Biochemist: Which surface of the target does this antibody Fv cover?

Structural biologist: It covers a strand and adjoining loop of a bacterial SET domain-containing protein, along with nearby helices and strands. Every structure and binding outcome here is computed, not measured.

Biochemist: The target is: MVYSAFVSDKKQKETKKFQVKRASRGAGLGLYTIAPFKKESFVIEYIGPVITSTKADKKGGKYLFDINSRWTIDGTIRSNIARYINHSCRPNCEAKVRGKLVKIYARRNISAGEELNYDYGKEYFDEFIKPIGCKCDACIKNHAADTQ

The starting Fv is: VH: DVQLQESGPSLVKPSQTLSLTCSVTGDSKTRRNWSWIRKFPGNRLEYMGYVNYLGYTSYNPSLKSRISITRDTSKNQYYLDLNSVTTEDTATYYCANLSYDYWGQGTLVTVSA VL: DIVLTQSPATLSVTPGNSVSLSCRASQSIDNDLHWYQQKSHESPRLLIKFASESASGIPSRFSGSGSGTDFTLSINSVETEDFGMYFCQQSKDGPETFGGGTKLEIK

Predicted structure:
């Protein structure tokens, strides 16, 4: 009872801090903050079942977060709203592994209403983002400048 | 089946940056997660860091701000940069996948004036 | 950091005999302990994961046991190809760490 109530309350509080909505640049859904965050403060946890990396390899999917040689967080569960954090080449967030937890922190001060993002890394970028074009603000600005 | 091969200088001067490349060939049935490990004289192994499939990097705190792991999937390569080396960084450097199922042959790097 | 202490540092054995190698963790790591073999001029090779689970393609003469802080790698009827270094490694917490190794050599 008490543990279950605590977990439910935590999820409700995180939902109130964040909003999932369509990203304005055609990147599908994105995660937006309602509250501001100070540089280096905790923003949200990337949650899911902790599974062995072997099981993750068999499962596949784009929301598997490998945290060491043996363990992976399966972030495909619907309550993991951090999975909607889109890529940016100049991100405002970064992920950090603490034990078997993946916590997202602000890289700079983040204003209320901003879209949260982090750098997915070059391999993920090359496989999933580059073929369809990166929609982050930095890449949109760079492409517009190049064509002019 | 996948093969990994380290390449780079065998001799680096103190205070310089050690830069190594891991080239990956073959067909991996696992996700592309890459690690660097080194073995010191005296056979001590040290985890250095990794980059996972989602692009998250994690580094051994002992290497802190000196280490950078990057990758270029178009060349099927990933890289280690270790800044401000000292003679204590003399070791055999291995690249591996994150789960350590596949290892390179290792490359000895000596840090000497 | 979690320290893994391997003993003995060197173990001399006549082929055909059986041996046990010890790995002790500085704190409980549950079963998050893995064993590797490294022969001369070769790369490390995963033998056992999660204390007792054989990796793919590993001969049945290799087995692992233990949990918490005390772990054992057993090699039944050592073969000449088994000589080399053996390392334990933990994936429980913090930076992953390796033990100092046990050298298995011919008696």
């Amino acid at each position: 009872m008490v543990y279950s109530a605590f977990v439910s309350d935590k999820k409700q509080k995180e939902t109130k801090k964040f909003q999932v909505k369509r990203a304005s640049r055609g990147a599908g859904l994105g995660l937006y903050t309602i509250a501001p965050f100070k540089k280096e403060s905790f923003v949200i946890e990337y949650i899911g079942p902790v599974i062995t990396s072997t099981k993750a390899d068999k499962k596949g999917g784009k929301y598997l977060f490998d945290i060491n040689s043996r363990w992976t967080i399966d972030g495909t569960i619907r309550s993991n709203i951090a999975r909607y954090i889109n890529h940016s080449c100049r991100p405002n967030c970064e992920a950090k592994v603490r034990g078997k937890l993946v916590k997202i922190y602000a890289r700079r001060n983040i204003s209320a209403g901003e879209e949260l993002n982090y750098d997915y890394g070059k391999e993920y970028f090359d496989e999933f983002i580059k073929p369809i074009g990166c929609k982050c603000d930095a890449c949109i600005k760079n492409h517009a400048a190049d064509t002019q | 089946d996948v093969q990994l091969q380290e390449s780079g200088p065998s001799l680096v001067k103190p205070s310089q940056t050690l830069s190594l490349t891991c080239s990956v060939t073959g067909d991996s049935k696992t996700r592309r997660n890459w690690s660097w490990i080194r073995k010191f004289p005296g056979n001590r192994l040290e985890y250095m860091g990794y980059v996972n499939y989602l692009g998250y990097t994690s580094y051994n705190p002992s290497l802190k701000s000196r280490i950078s792991i990057t990758r270029d999937t178009s060349k099927n390569q990933y890289y280690l940069d270790l800044n401000s080396v000292t003679t204590e960084d003399t070791a055999t450097y291995y690249c591996a996948n994150l789960s350590y199922d596949y290892w390179g042959q290792g490359t000895l790097v000596t840090v000497s004036a | 950091d979690i320290v893994l202490t391997q003993s003995p540092a060197t173990l001399s054995v006549t082929p055909g005999n059986s041996v046990s190698l010890s790995c002790r963790a500085s704190q409980s790591i549950d079963n998050d302990l893995h064993w590797y073999q490294q022969k001369s001029h070769e790369s490390p090779r995963l033998l056992i994961k999660f204390a007792s689970e054989s990796a793919s393609g590993i001969p049945s003469r290799f087995s692992g046991s233990g949990s918490g802080t005390d772990f054992t790698l057993s090699i039944n009827s050592v073969e000449t190809e088994d000589f080399g270094m053996y390392f334990c490694q933990q994936s429980k917490d913090g930076p992953e760490t390796f033990g100092g190794g046990t050298k298995l050599e011919i008696k």

Numbering is sequential along each chain, and residues without a heavy-chain or light-chain label are the target's. What does heavy-chain Y53M in CDR-H2 do?

Structural biologist: It gives a large predicted loss. The tyrosine rests against Phe128, an aromatic pairing that methionine may fail to replace, but the variant has no reliable pose to confirm this.

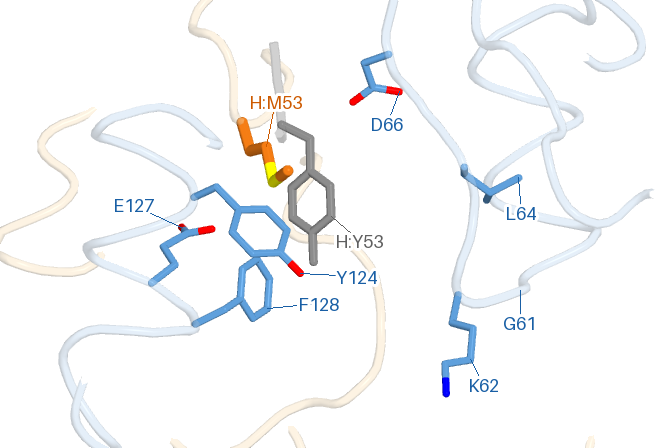
Heavy-chain Y53M near Tyr124 and Phe128, with the old side chain gray, the new one orange and target residues blue. Here and below, any dashes link polar atoms that lie close in one sampled model; the text follows the consensus of the predictions, so the two can differ.

Biochemist: And heavy-chain Y56I in the same loop?

Structural biologist: Predicted affinity decreases sharply. The tyrosine lies against Phe65, Ala95, Lys96 and Val97 and hydrogen-bonds to the Val97 backbone. The new pose is uncertain, but losing both ring and hydroxyl is a plausible cause.

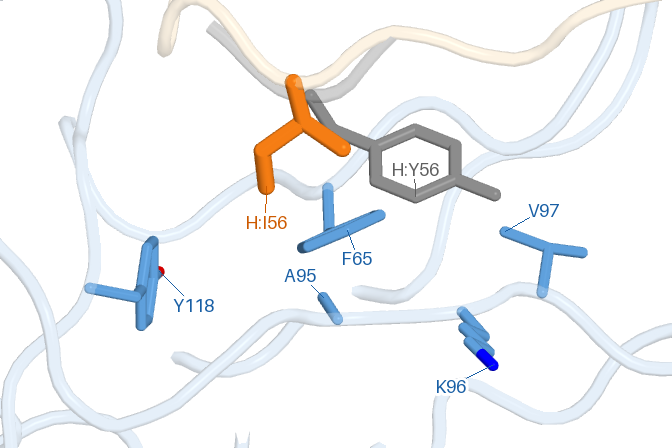
Heavy-chain Y56I, laid onto the earlier pose, near Phe65 and Val97.

Biochemist: What about light-chain S91N in CDR-L3?

Structural biologist: It is predicted to destabilize the complex greatly. The serine touches Arg70, and its backbone bonds to Asn68. Asparagine may be too large here, though no dependable pose emerges.

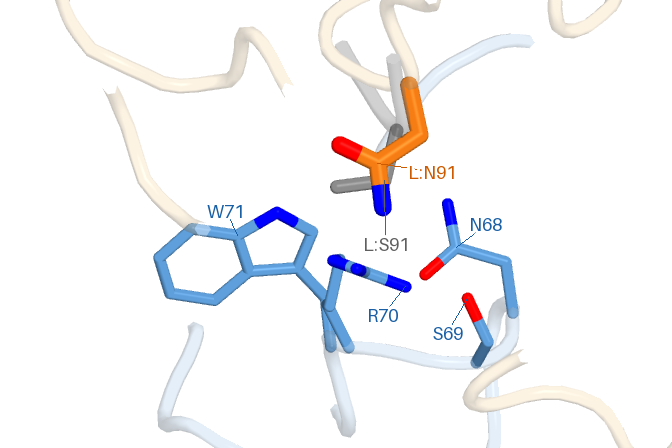
Light-chain S91N near Asn68 and Arg70.

Biochemist: How does heavy-chain T30Y in CDR-H1 fare with heavy-chain Y100K in CDR-H3?

Structural biologist: The pair is a predicted gain and becomes the best design so far. The old residues touch Asp57 and Ser69, respectively; the new tyrosine has no consistent partner, and the lysine only grazes Asp57. Hydrogen bonds appearing elsewhere, to Asn68 and Arg70, may help, but neither replacement can take the credit alone.

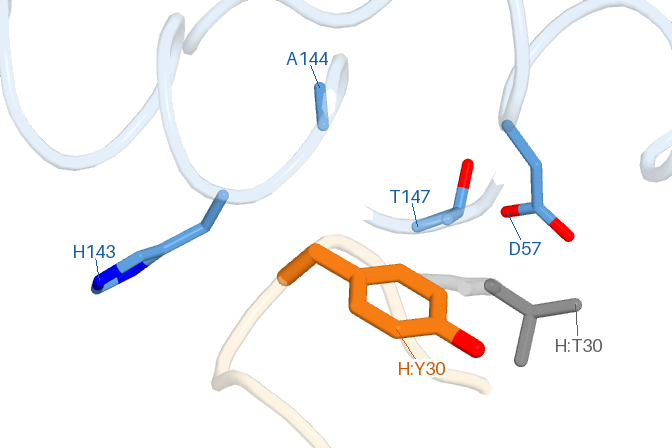
Heavy-chain T30Y near Asp57, with the old binder laid onto the new pose.

Biochemist: Suppose that design takes heavy-chain Y56I plus L98F in CDR-H3?

Structural biologist: That is expected to reduce affinity greatly. The leucine touches Ser69 and bonds to Arg70 through its backbone. The variant cannot be placed reliably, and removing the tyrosine could explain the result by itself.

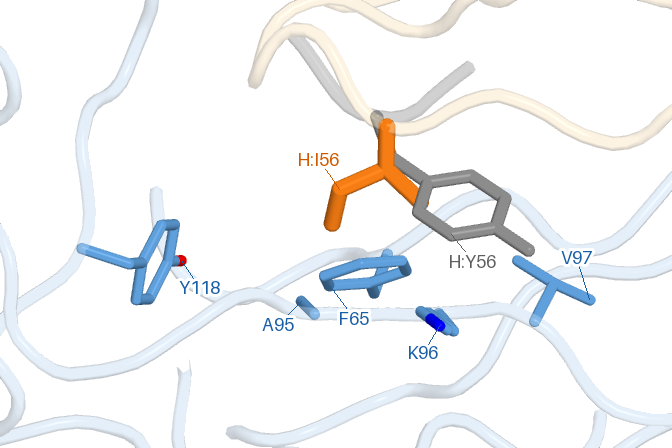
Heavy-chain Y56I near Phe65, Ala95 and Val97.

Biochemist: What does heavy-chain Y53M do in this background?

Structural biologist: Here it is predicted to stabilize the complex, and it is kept. The tyrosine touches Lys62 and Phe128, whereas methionine meets Lys62, Leu64 and Tyr124, perhaps because it can bend into that largely nonpolar patch. Heavy-chain Tyr30 also gains a hydrogen bond to Asp57. The same replacement can thus have opposite predicted effects in different backgrounds.

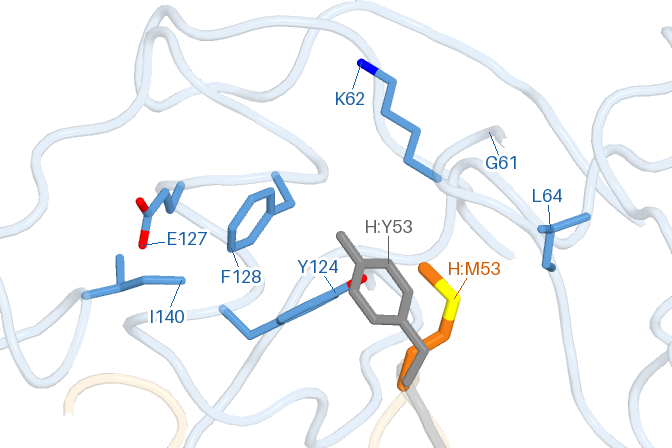
Heavy-chain Y53M near Lys62, Leu64 and Tyr124.

Biochemist: And heavy-chain Y56R?

Structural biologist: A large predicted loss follows, with no trustworthy pose. Arginine offers length and hydrogen bonding but, like isoleucine, probably cannot reproduce the ring's fit against Phe65 and Val97.

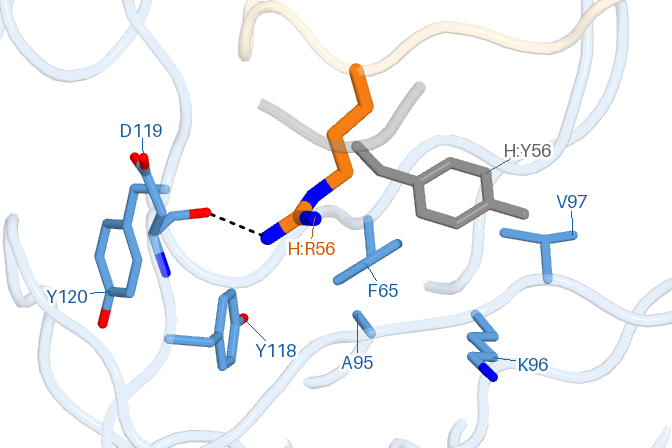
Heavy-chain Y56R near Phe65, Lys96 and Val97.

Biochemist: What about heavy-chain R32F in CDR-H1 with N52K in CDR-H2?

Structural biologist: They are predicted to diminish binding greatly. By now the arginine forms salt bridges with Asp57 and Asp66 and bonds to Thr72, a role heavy-chain Arg31 holds in the starting design. Phenylalanine finds no stable contact. Lysine keeps the asparagine's contacts with Asp66, so the lost salt bridges seem the likelier cause, though neither replacement is isolated.

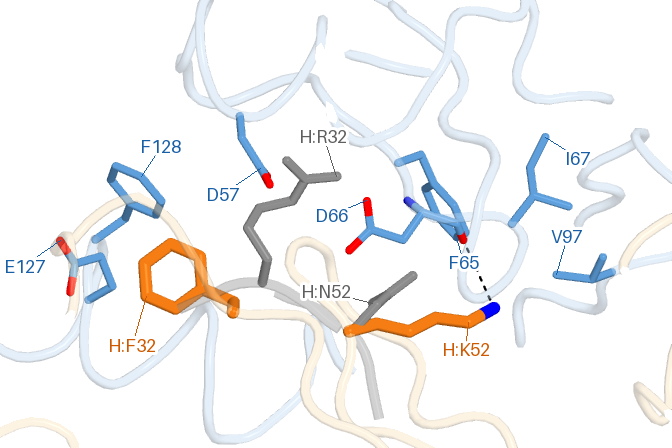
Heavy-chain R32F and N52K near Asp57 and Asp66.

Biochemist: How do heavy-chain L54R and Y56I, both in CDR-H2, fare?

Structural biologist: Predicted affinity decreases steeply. The leucine sits against Leu64, Phe65 and Tyr120; arginine retains the latter two, reaches Tyr124 and bonds to Tyr118 and the Leu64 backbone. Isoleucine keeps only Phe65 and Ala95. The added polar bonds apparently cannot offset lost packing or a charge among nonpolar groups.

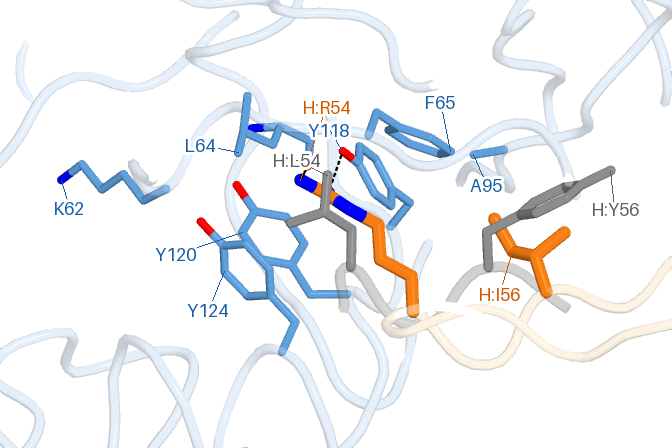
Heavy-chain L54R and Y56I near Leu64, Phe65 and Ala95.

Biochemist: And heavy-chain R32K with L54V?

Structural biologist: This design is predicted to destabilize the complex severely. Lysine keeps the charge but loses the hold on Asp57, Asp66 and Thr72, suggesting that arginine's branched tip matters. Valine, shorter than leucine, reaches only Phe65. Either could contribute.

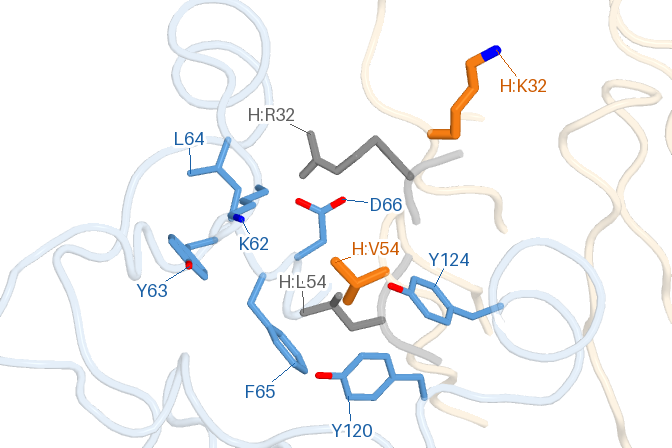
Heavy-chain L54V and R32K near Leu64, Phe65 and Asp66.

Biochemist: What does heavy-chain L98M do?

Structural biologist: It is expected to enhance affinity and joins the best design so far. Methionine keeps leucine's contact with Ser69 and backbone bond to Arg70. Heavy-chain Ser74 in the framework gains a bond to Glu123, but the local contacts do not explain the improvement.

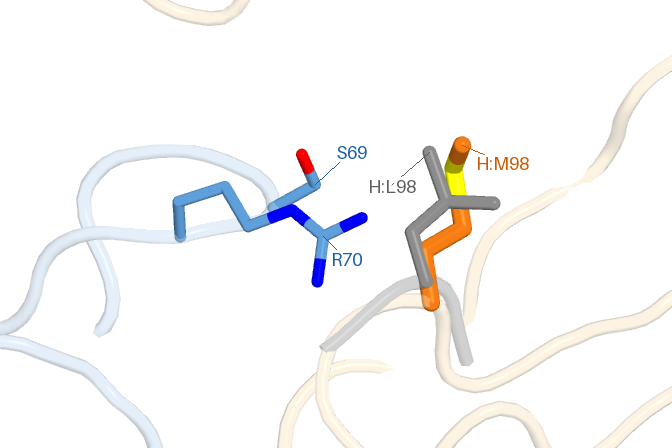
Heavy-chain L98M near Ser69 and Arg70.

Biochemist: What about heavy-chain G55W in CDR-H2?

Structural biologist: The predicted loss is large. Glycine just brushes Tyr118, Asp119 and Tyr120. Tryptophan leans on Tyr120 and Tyr124, but heavy-chain Met53 loses Leu64 and Tyr124, and heavy-chain Leu54 loses Tyr120. The bulky ring seems to displace its neighbors.

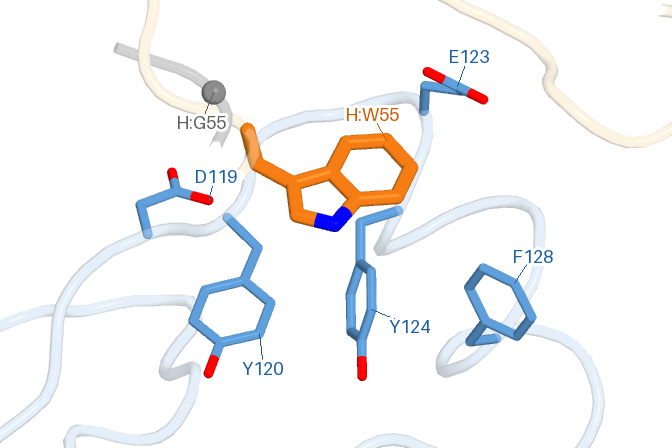
Heavy-chain G55W near Tyr120 and Tyr124.

Biochemist: And heavy-chain K29Q in CDR-H1 with L54I?

Structural biologist: Together they are predicted to diminish binding markedly. Lysine lies against Phe128, while glutamine only skims Glu123. Isoleucine keeps Phe65 but trades Leu64, Tyr120 and a backbone bond to Tyr118 for Tyr124 and a backbone bond to Gly121. Branching nearer the backbone may fit poorly, though the two effects cannot be separated.

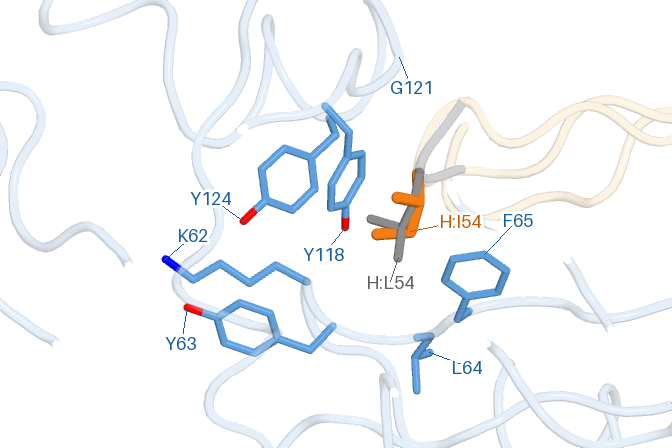
Heavy-chain L54I near Phe65, Gly121 and Tyr124.

Biochemist: How about heavy-chain N33S in CDR-H1 with L54N?

Structural biologist: Predicted affinity decreases, though less drastically. Serine holds Asp66 with an extra hydrogen bond but loses the bond to the Asn68 backbone. The asparagine replacing leucine touches only Phe65, perhaps being too polar for that patch. Both may matter.

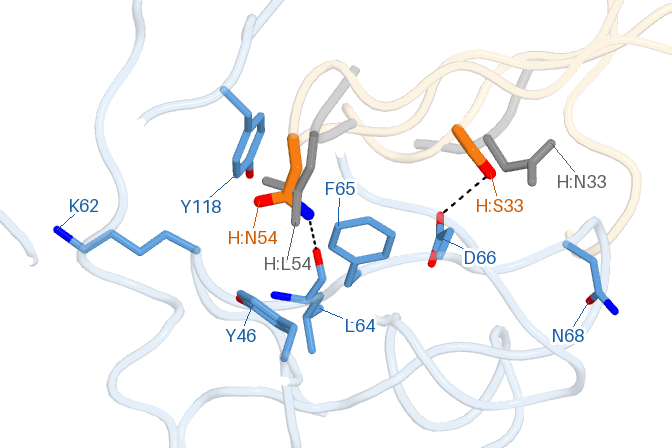
Heavy-chain L54N and N33S near Phe65, Asp66 and Asn68.

Biochemist: And heavy-chain N52F?

Structural biologist: It is expected to reduce affinity greatly. Phenylalanine spreads over Asp66, Ile67 and Asn68 but loses asparagine's bond to the Asp66 backbone, and heavy-chain Asn33 lets go of Asp66 and Asn68. Wider packing seems a poor exchange for this polar network.

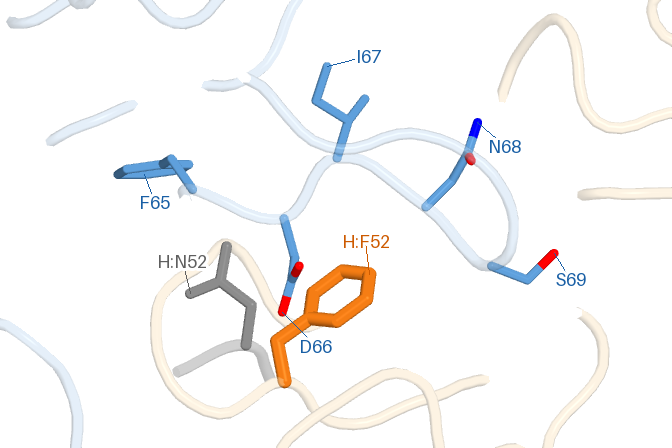
Heavy-chain N52F near Asp66, Ile67 and Asn68.

Biochemist: Which design is best overall?

Structural biologist: The one carrying heavy-chain T30Y, Y53M, L98M and Y100K, a large predicted gain over the start with a confidently modelled interface. Its sequence is: VH: DVQLQESGPSLVKPSQTLSLTCSVTGDSKYRRNWSWIRKFPGNRLEYMGYVNMLGYTSYNPSLKSRISITRDTSKNQYYLDLNSVTTEDTATYYCANMSKDYWGQGTLVTVSA VL: DIVLTQSPATLSVTPGNSVSLSCRASQSIDNDLHWYQQKSHESPRLLIKFASESASGIPSRFSGSGSGTDFTLSINSVETEDFGMYFCQQSKDGPETFGGGTKLEIK

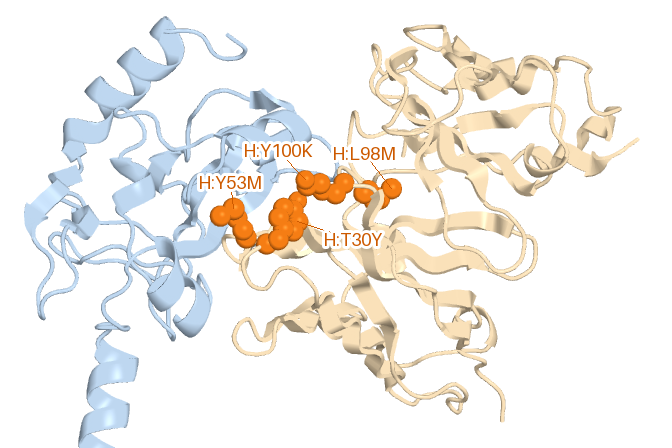
The final complex, with the target pale blue, the binder pale orange and side chains that differ from the start as orange spheres.

Biochemist: So what does this target want from a binder?

Structural biologist: The predictions favor closely fitted nonpolar side chains beside a polar network. Heavy-chain Tyr56 supplies a ring against Phe65 and a hydrogen bond to Val97. Heavy-chain Leu54 and Met53 cover Leu64, Tyr120 and Tyr124, although methionine is favored only once heavy-chain T30Y and Y100K are present.

On the polar side, they favor heavy-chain Arg32 bridging Asp57 and Asp66, with the compact amides of heavy-chain Asn33 and Asn52 bonding to the target's backbone. Heavy-chain Met98 and the small light-chain Ser91 hold the loop from Asn68 to Arg70, supported by light-chain Phe50 and Glu96, which remain untested.

The predictions disfavor large rings at heavy-chain positions 52 and 55, asparagine at light-chain position 91, and isoleucine or arginine at heavy-chain position 56. Even conservative replacements of heavy-chain Arg32 or Leu54 look risky, though that evidence comes only from paired changes.